# Tuning a minibinder against a fungal glutathione S-transferase domain protein

The target is a glutathione S-transferase C-terminal domain-containing protein from Mortierellaceae.

Target sequence: MAHESFDPSQAAVFNEFSHKKDNTFEVCYFAIHGFATVTCPILAAAGAKLTNISPDDKWQKEKAKAPFGEISADGKTALQAAEPDSIGRYLARKFGFYSSNLFEETAINTFVSQGASGGEQVLIEGSIITWIIYNEQHLKDNGSNGHFVDDKLTYADFKAYFLIYALEFITAKKDLILHEKTLAIWKVKEAVDLDPSAKA

Starting binder: SELDRLRDEIYASMGFSPSQQELVERVLRRAVEKGVSVDFLRDFADRFRDARDRGAKLNFHDFMMGLHGALFQHHLNQ

This is the structural model for those sequences.
């Protein structure tokens, strides 16, 4: 299943389900890069229970189980989904890490769209210079306050936080992550590290 | 060392190119420097191998993104 397609008559059921605080989550281990970069960090920051499942040949060929699931506490109701950016935004809204208005929403989506695929390629290919230059400038444009949008923790920050954390593992030169060339970027890491909800 | 043995097992079994193996080793070594146990890293590699043995078609991209995700999830759960 490529996307959740809601029959309009089912929207109220999913909306009610989405407000339940004791739901649990499962994510396909290895196969879902978008979930590793955004969904898992959001779930971890929210303190949600997450189970990793391992894919196999049958799962991939048959699409018998979507890579993401949210499951009610009694196990009787489940939301299953495949598209990680849609799920990431759903979870960010569910746990209070998304937008409060149209302009914030547009800004969050813009930074995620512009930076996401380039950042993941850096983690796989090991080249970081372009990613650093691009995102440092964006963050300076927002006043170097530790956030991509306004002055609050959002989905854009979580997506960048994963990449910032991962950069320390891949650079051949630790000094390339220098305070002077990544000052605004590093403030995002600090802001997320210090946020009480991220510690939960 | 345990880390050297794990690195060598990954080299022997995963089919990555020399430049891909260099990146893998760098990530593993940095993870240990940050206090991640070799047992955690071995568990990840074993799960990846087990998934491939069960027929999942997983490549270097899947390994690296999975590894970064596992390390990040571990970090957030501390």
């Amino acid at each position: 299943m490529a996307h959740e397609s809601f029959d309009p008559s089912q929207a109220a059921v999913f909306n009610e389900f989405s407000h339940k605080k004791d739901n649990t989550f499962e994510v396909c281990y290895f196969a879902i890069h978008g979930f590793a970069t955004v969904t898992c960090p959001i779930l971890a920051a929210a303190g949600a229970k997450l189970t990793n499942i391992s894919p196999d040949d049958k799962w991939q060929k048959e699409k018998a189980k979507a890579p993401f699931g949210e499951i009610s506490a009694d196990g009787k109701t489940a939301l299953q989904a495949a598209e990680p950016d849609s799920i990431g935004r759903y979870l960010a809204r569910k746990f209070g890490f998304y937008s409060s208005n149209l302009f914030e929403e547009t800004a969050i989506n813009t930074f995620v769209s512009q930076g996401a695929s380039g950042g993941e390629q850096v983690l796989i290919e090991g080249s970081i210079i372009t990613w650093i230059i691009y995102n440092e400038q964006h963050l300076k444009d927002n006043g170097s306050n530790g956030h991509f949008v306004d002055d609050k923790l959002t989905y854009a920050d979580f997506k960048a936080y994963f990449l910032i954390y991962a950069l320390e593992f891949i650079t051949a030169k630790k000094d390339l992550i220098l305070h002077e060339k990544t000052l605004a970027i590093w403030k995002v890491k600090e802001a997320v590290d210090l946020d009480p909800s991220a510690k939960a | 060392s345990e880390l050297d043995r794990l690195r060598d097992e990954i080299y022997a079994s995963m089919g990555f190119s020399p430049s891909q193996q260099e990146l893998v080793e760098r990530v593993l070594r940095r993870a240990v420097e940050k206090g991640v146990s070799v047992d955690f890293l071995r568990d990840f590699a074993d799960r990846f191998r087990d998934a491939r043995d069960r027929g999942a078609k997983l490549n270097f991209h899947d390994f690296m993104m999975g590894l970064h995700g596992a390390l990040f999830q571990h970090h957030l759960n501390q």

All structures and binding changes here are computed predictions, not measurements.

## 1. Lys34Arg

Mutant Lys34Arg is predicted to bind about as well as the starting design, which remains the running best. On binder helix 2, either side chain forms a salt bridge with target Glu168 and rests against target Phe169. Arginine adds a hydrogen bond to that glutamate's backbone, but contacts lost by binder Arg26 and Arg30 may offset it.

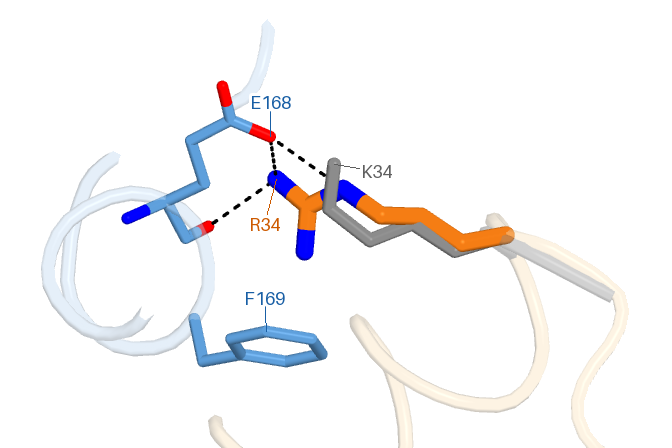
Lys34Arg beside target Glu168 and Phe169, with the old binder overlaid on the new pose, the old side chain gray, the new one orange and target residues blue. Dashes in these pictures mark polar contacts in a single prediction; a bond that most other predictions lack is treated as absent in the text.

## 2. Ala70Ser

Our model estimates that Ala70Ser boosts binding, so it is carried forward. Alanine on binder helix 4 only grazes target Tyr29, and the more polar serine finds no lasting partner. The contacts do not explain the gain.

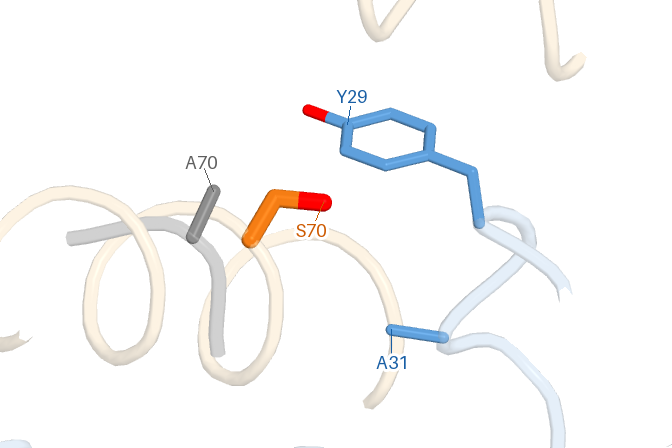
Ala70Ser with target Tyr29 and Ala31.

## 3. Met64Ser

If Met64Ser is engineered into this binder, the target is expected to find it a looser partner, so methionine stays. This helix 4 residue brushes target Leu123, whereas serine makes no stable contact. Binder Leu23 and Arg26 also lose their packing against target Ile170, and binder Val27 against target Phe169, suggesting that methionine's bulk helps position helix 2.

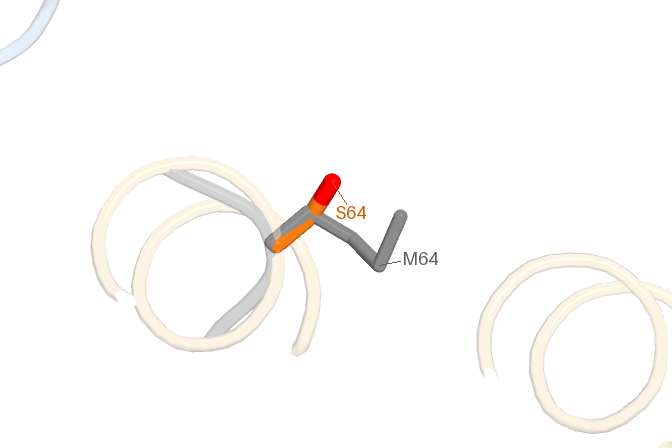
Met64Ser in overlay, with no target residue near enough to draw.

## 4. Val27Tyr+Ser70Phe+His75Tyr

Mutant Val27Tyr+Ser70Phe+His75Tyr is modelled as a severely compromised binder and is discarded. In the running best, binder Val27 touches target Phe169 and binder His75 touches target Tyr165. The larger aromatic side chains may crowd the interface, but the mutant cannot be placed reliably, and no single substitution can be blamed.

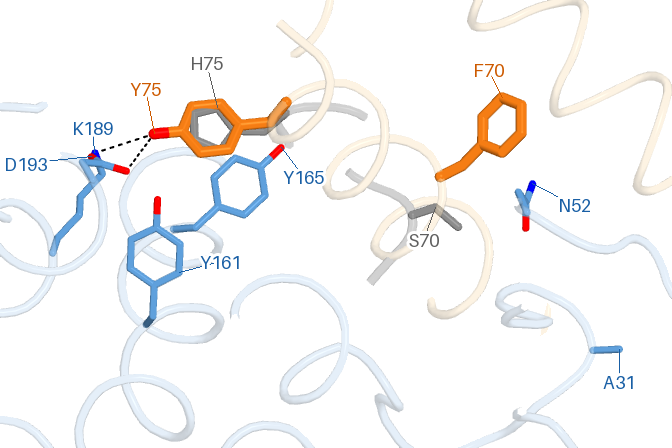
Ser70Phe+His75Tyr with target residues including Ala31, Asn52, Tyr161 and Tyr165.

## 5. Arg26Trp+Ser70Ala

Our model estimates that Arg26Trp+Ser70Ala greatly diminishes binding, and neither substitution is kept. Binder Arg26 lies against target Ile170 and hydrogen-bonds to its backbone, a role that rigid tryptophan may fill poorly. However, Ser70Ala also undoes an earlier gain, and there is no trustworthy pose to inspect.

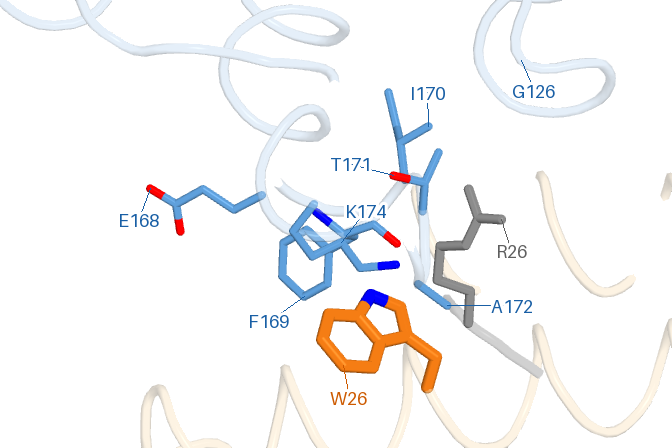
Arg26Trp with target residues including Phe169, Ile170 and Thr171.

## 6. Lys34Phe

With Lys34Phe built in, the target is predicted to find the binder a looser partner, so lysine stays. Phenylalanine still touches target Glu168 and Phe169 but cannot form the salt bridge. Charge seems to matter more here than added hydrophobic surface.

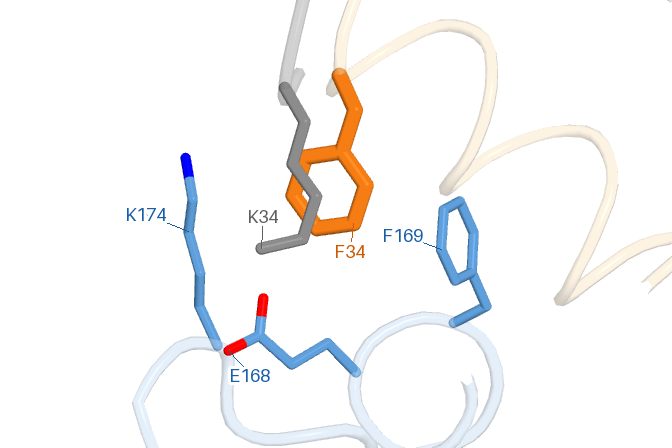
Lys34Phe with target Glu168, Phe169 and Lys174.

## 7. Arg26Ile+Lys34Tyr+Met65Ile

Mutant Arg26Ile+Lys34Tyr+Met65Ile behaves in the model as a compromised binder and is dropped. Binder Ile26 lacks arginine's hydrogen bond to target Ile170, and binder Tyr34 lacks the salt bridge to target Glu168. On helix 4, the shorter, branched Ile65 still reaches target Glu120 but loses target Leu123 and Phe162. The whole binder shifts, and any of these losses could contribute.

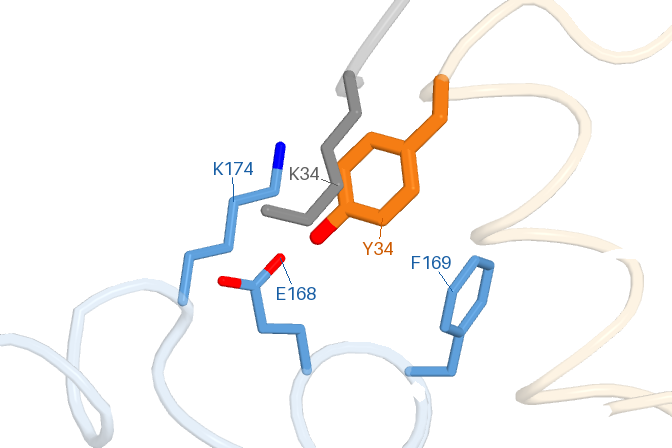
Lys34Tyr with target Glu168, Phe169 and Lys174.

## 8. Val27Trp

Our model estimates that Val27Trp diminishes binding, so valine is retained. Both side chains meet target Phe169, but with tryptophan, binder Leu23 and Arg26 let go of target Ile170, hydrogen bond included. The large ring probably pushes this part of helix 2 away.

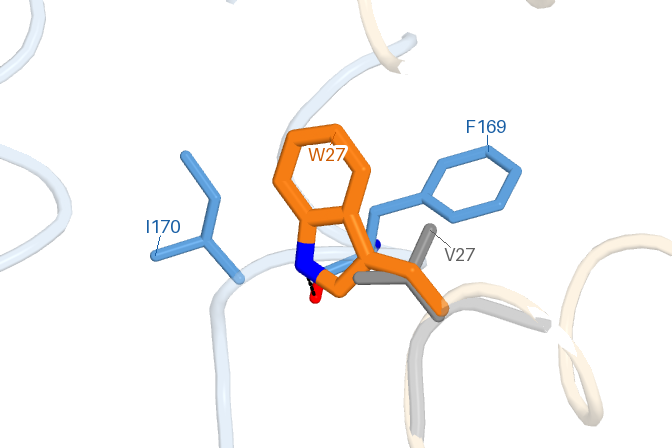
Val27Trp in overlay, with target Phe169 and Ile170.

## 9. Asp62Tyr+Phe72Val

If Asp62Tyr+Phe72Val is engineered into helix 4, the expected result is a looser partner for the target, and the running best stands. Binder position 62 trades target Ile32 for target His33. Binder Phe72 spans a largely hydrophobic patch of target Ala36, Thr37, Pro41, Tyr161, Phe162 and Tyr165, whereas valine reaches only target Phe162 and Tyr165. Underfilling this patch is a plausible cause, although Phe72Val is not tested alone.

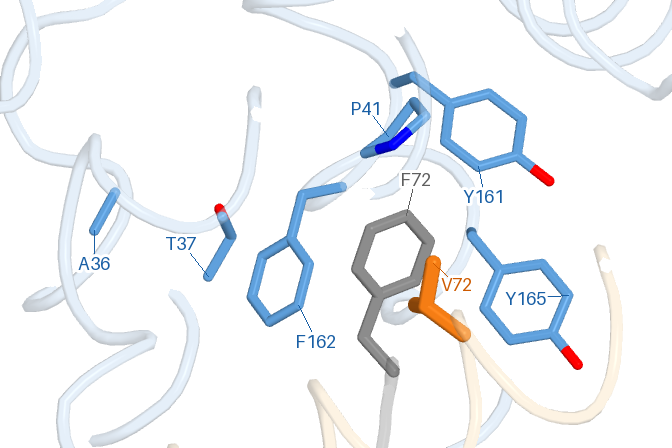
Phe72Val with target Ala36, Thr37, Pro41, Tyr161, Phe162 and Tyr165.

## 10. His61Trp+Met65Val+His75Met

Mutant His61Trp+Met65Val+His75Met is predicted to be a far weaker binder and is set aside. Before substitution, these helix 4 residues all touch the target: His61 at target Ile124, Met65 at target Glu120, Leu123 and Phe162, and His75 at target Tyr165. Reshaping them together may spoil the fit, but no dependable pose emerges to show how.

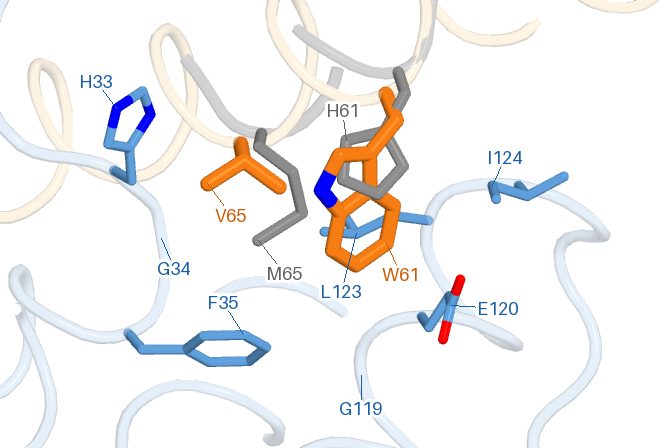
His61Trp+Met65Val with target residues including His33, Glu120, Leu123 and Ile124.

## 11. Arg52Lys+His68Leu

Our model estimates that Arg52Lys+His68Leu boosts binding, and both substitutions join the running best. Binder position 52, on helix 3, has no lasting target contact either way. On helix 4, Leu68 gives up target Leu123, keeps target Phe162 and Ala166, and gains target Phe169 and Ile170. Binder Arg30 also gains a hydrogen bond to the backbone of target Phe169. Leucine probably suits this nonpolar surface better than histidine, though the credit belongs to the pair.

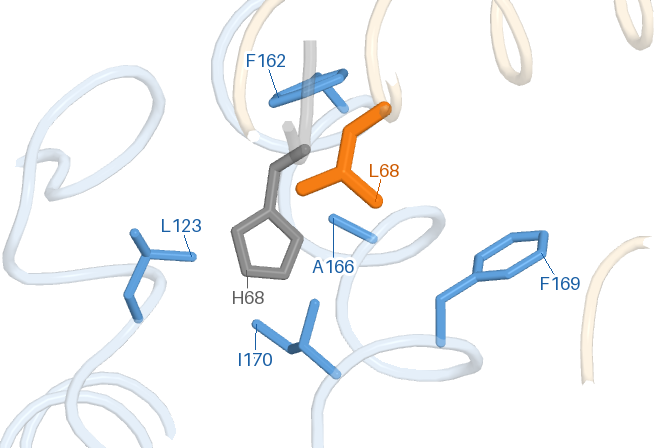
His68Leu with target Leu123, Phe162, Ala166, Phe169 and Ile170.

## 12. Phe48Leu+Met64Phe+His75Val

With Phe48Leu+Met64Phe+His75Val, the target is predicted to find the binder a much looser partner, so none is kept. Binder position 48, on helix 3, loses a faint contact with target Phe30, while positions 64 and 75 still meet target Leu123 and Tyr165, respectively. Despite some new packing elsewhere, target Ile170 loses its contact with binder Leu23 and its hydrogen bond from binder Arg26. A disturbed helix 2 may account for part of the drop.

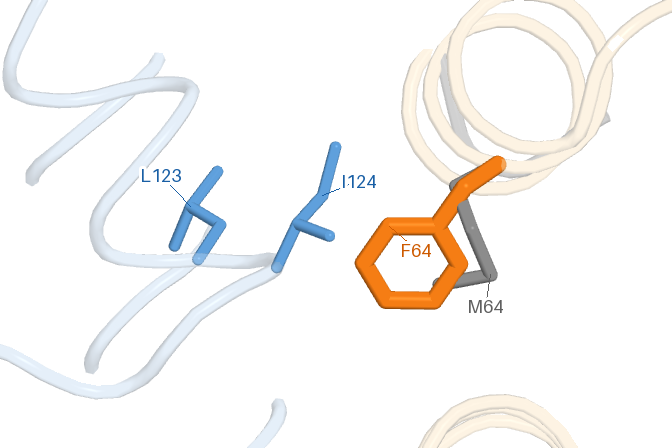
Met64Phe in overlay, with target Leu123 and Ile124.

## 13. Asp4Glu+Lys57Pro

Mutant Asp4Glu+Lys57Pro is modelled as equivalent to the running best and is not adopted. Neither binder position 4, on helix 1, nor 57, in the loop before helix 4, holds onto the target before or after, which fits the neutral result.

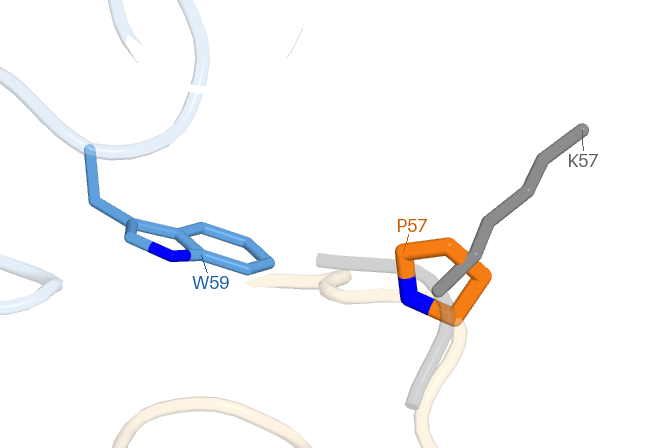
Lys57Pro with target Trp59.

## 14. Gly55His+Ala56Gln

Our model estimates that Gly55His+Ala56Gln leaves binding essentially unchanged, and the running best stands. These binder loop positions form no stable target contacts, even with longer side chains. Binder Phe44 loses touch with target Phe30 at little apparent cost.

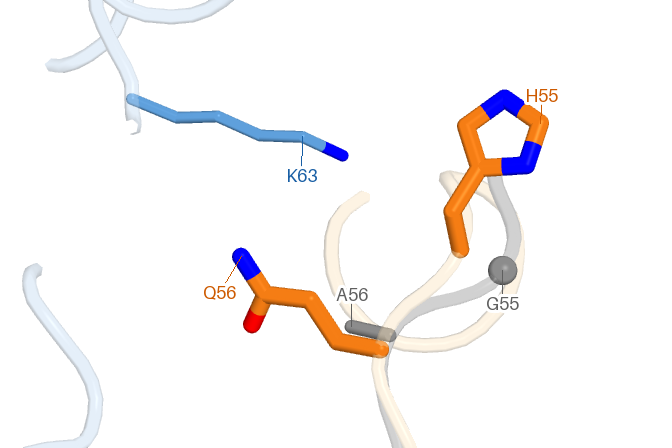
Gly55His+Ala56Gln in overlay, with target Lys63.

## 15. Glu25Asp+Ala56Glu+Lys57Pro

If Glu25Asp+Ala56Glu+Lys57Pro is engineered in, the target is expected to find the binder a tighter partner, and all three are carried forward. None of these helix 2 and loop positions steadily engages the target before or after. On helix 3, however, binder Phe40 now meets target Tyr29 and Phe30, and binder Asp43 also reaches the latter. The benefit seems indirect, perhaps from reseating that helix. Proline can stiffen a loop, but it brings no gain in mutant 13, so it is unlikely to suffice alone.

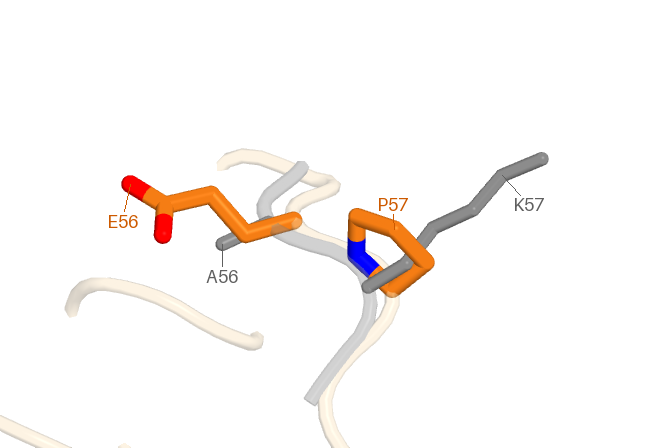
Ala56Glu+Lys57Pro in overlay, with no target residue near enough to draw.

## 16. His74Trp

Mutant His74Trp is computed to be a compromised binder, so histidine stays. On helix 4, histidine skims target Tyr29, while tryptophan finds no steady partner. Binder Phe40 loses target Tyr29 and Phe30, and binder Glu33 loses its salt bridge to target Lys174. The extra bulk may unsettle how the helices sit on the target.

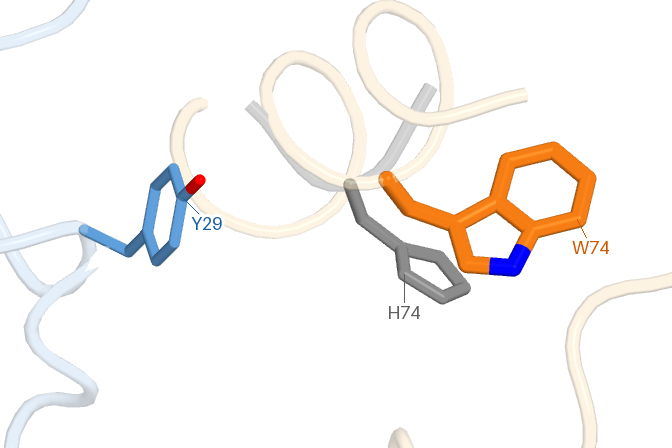
His74Trp with target Tyr29.

## 17. Lys34Arg

Our model estimates that Lys34Arg diminishes binding in this background, so lysine is retained. Arginine again hydrogen-bonds to the backbone of target Glu168, but unlike in mutant 1, the salt bridge disappears. Binder Glu33 also loses its bridge to target Lys174, and binder Phe40 leaves target Phe30. The lost charge pairs may explain why a previously neutral substitution now carries a cost.

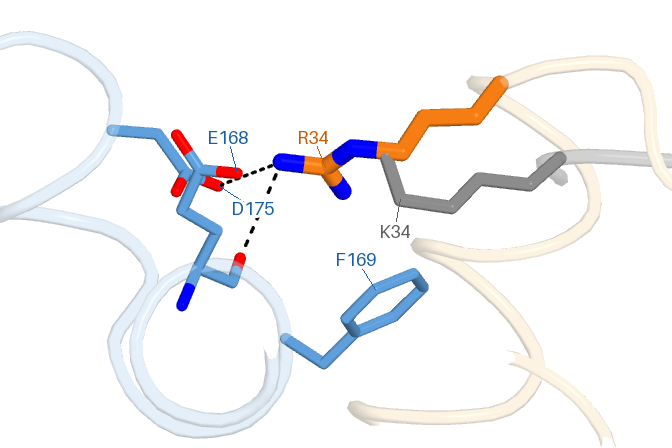
Lys34Arg with target Glu168, Phe169 and Asp175.

## What the predictions favor

The overall best is mutant 15, which differs from the start by Glu25Asp+Arg52Lys+Ala56Glu+Lys57Pro+His68Leu+Ala70Ser. It is predicted to bind far better than the starting design, with a confidently modelled interface.

Final binder: SELDRLRDEIYASMGFSPSQQELVDRVLRRAVEKGVSVDFLRDFADRFRDAKDRGEPLNFHDFMMGLLGSLFQHHLNQ

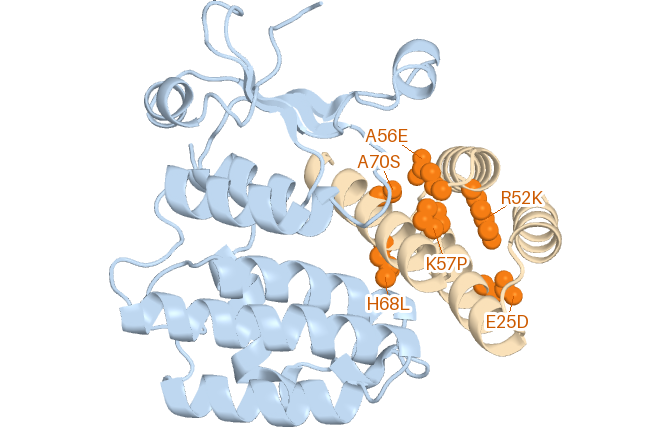
The final complex, with the target pale blue, the binder pale orange and side chains that differ from the start as orange spheres.

The predictions favor a hydrophobic face on binder helix 4. It has flexible Met65 against target Ile124 and Phe162, aliphatic Leu68 against target Phe162, Ala166, Phe169 and Ile170, and a large aromatic Phe72 reaching from target Pro41 to Tyr165. Serine is preferred at binder position 70, for unclear reasons, although it touches target Phe30 in the final design. Helix 3 adds aromatic packing, with binder Phe40 and Phe44 on that same target residue.

On helix 2, they favor modest nonpolar side chains at Leu23 and Val27, beside target Ile170 and Phe169, with charged residues nearby. Binder Arg26 and Arg30 donate hydrogen bonds to the target backbone, binder Glu33 pairs with target Lys174, and binder Lys34 pairs with target Glu168.

They disfavor tryptophan at binder positions 27 and 74, serine at 64, and losing the salt bridge at 34. Replacing binder Arg26, Met65, Phe72 or His75 also looks risky, though that evidence comes only from combined substitutions.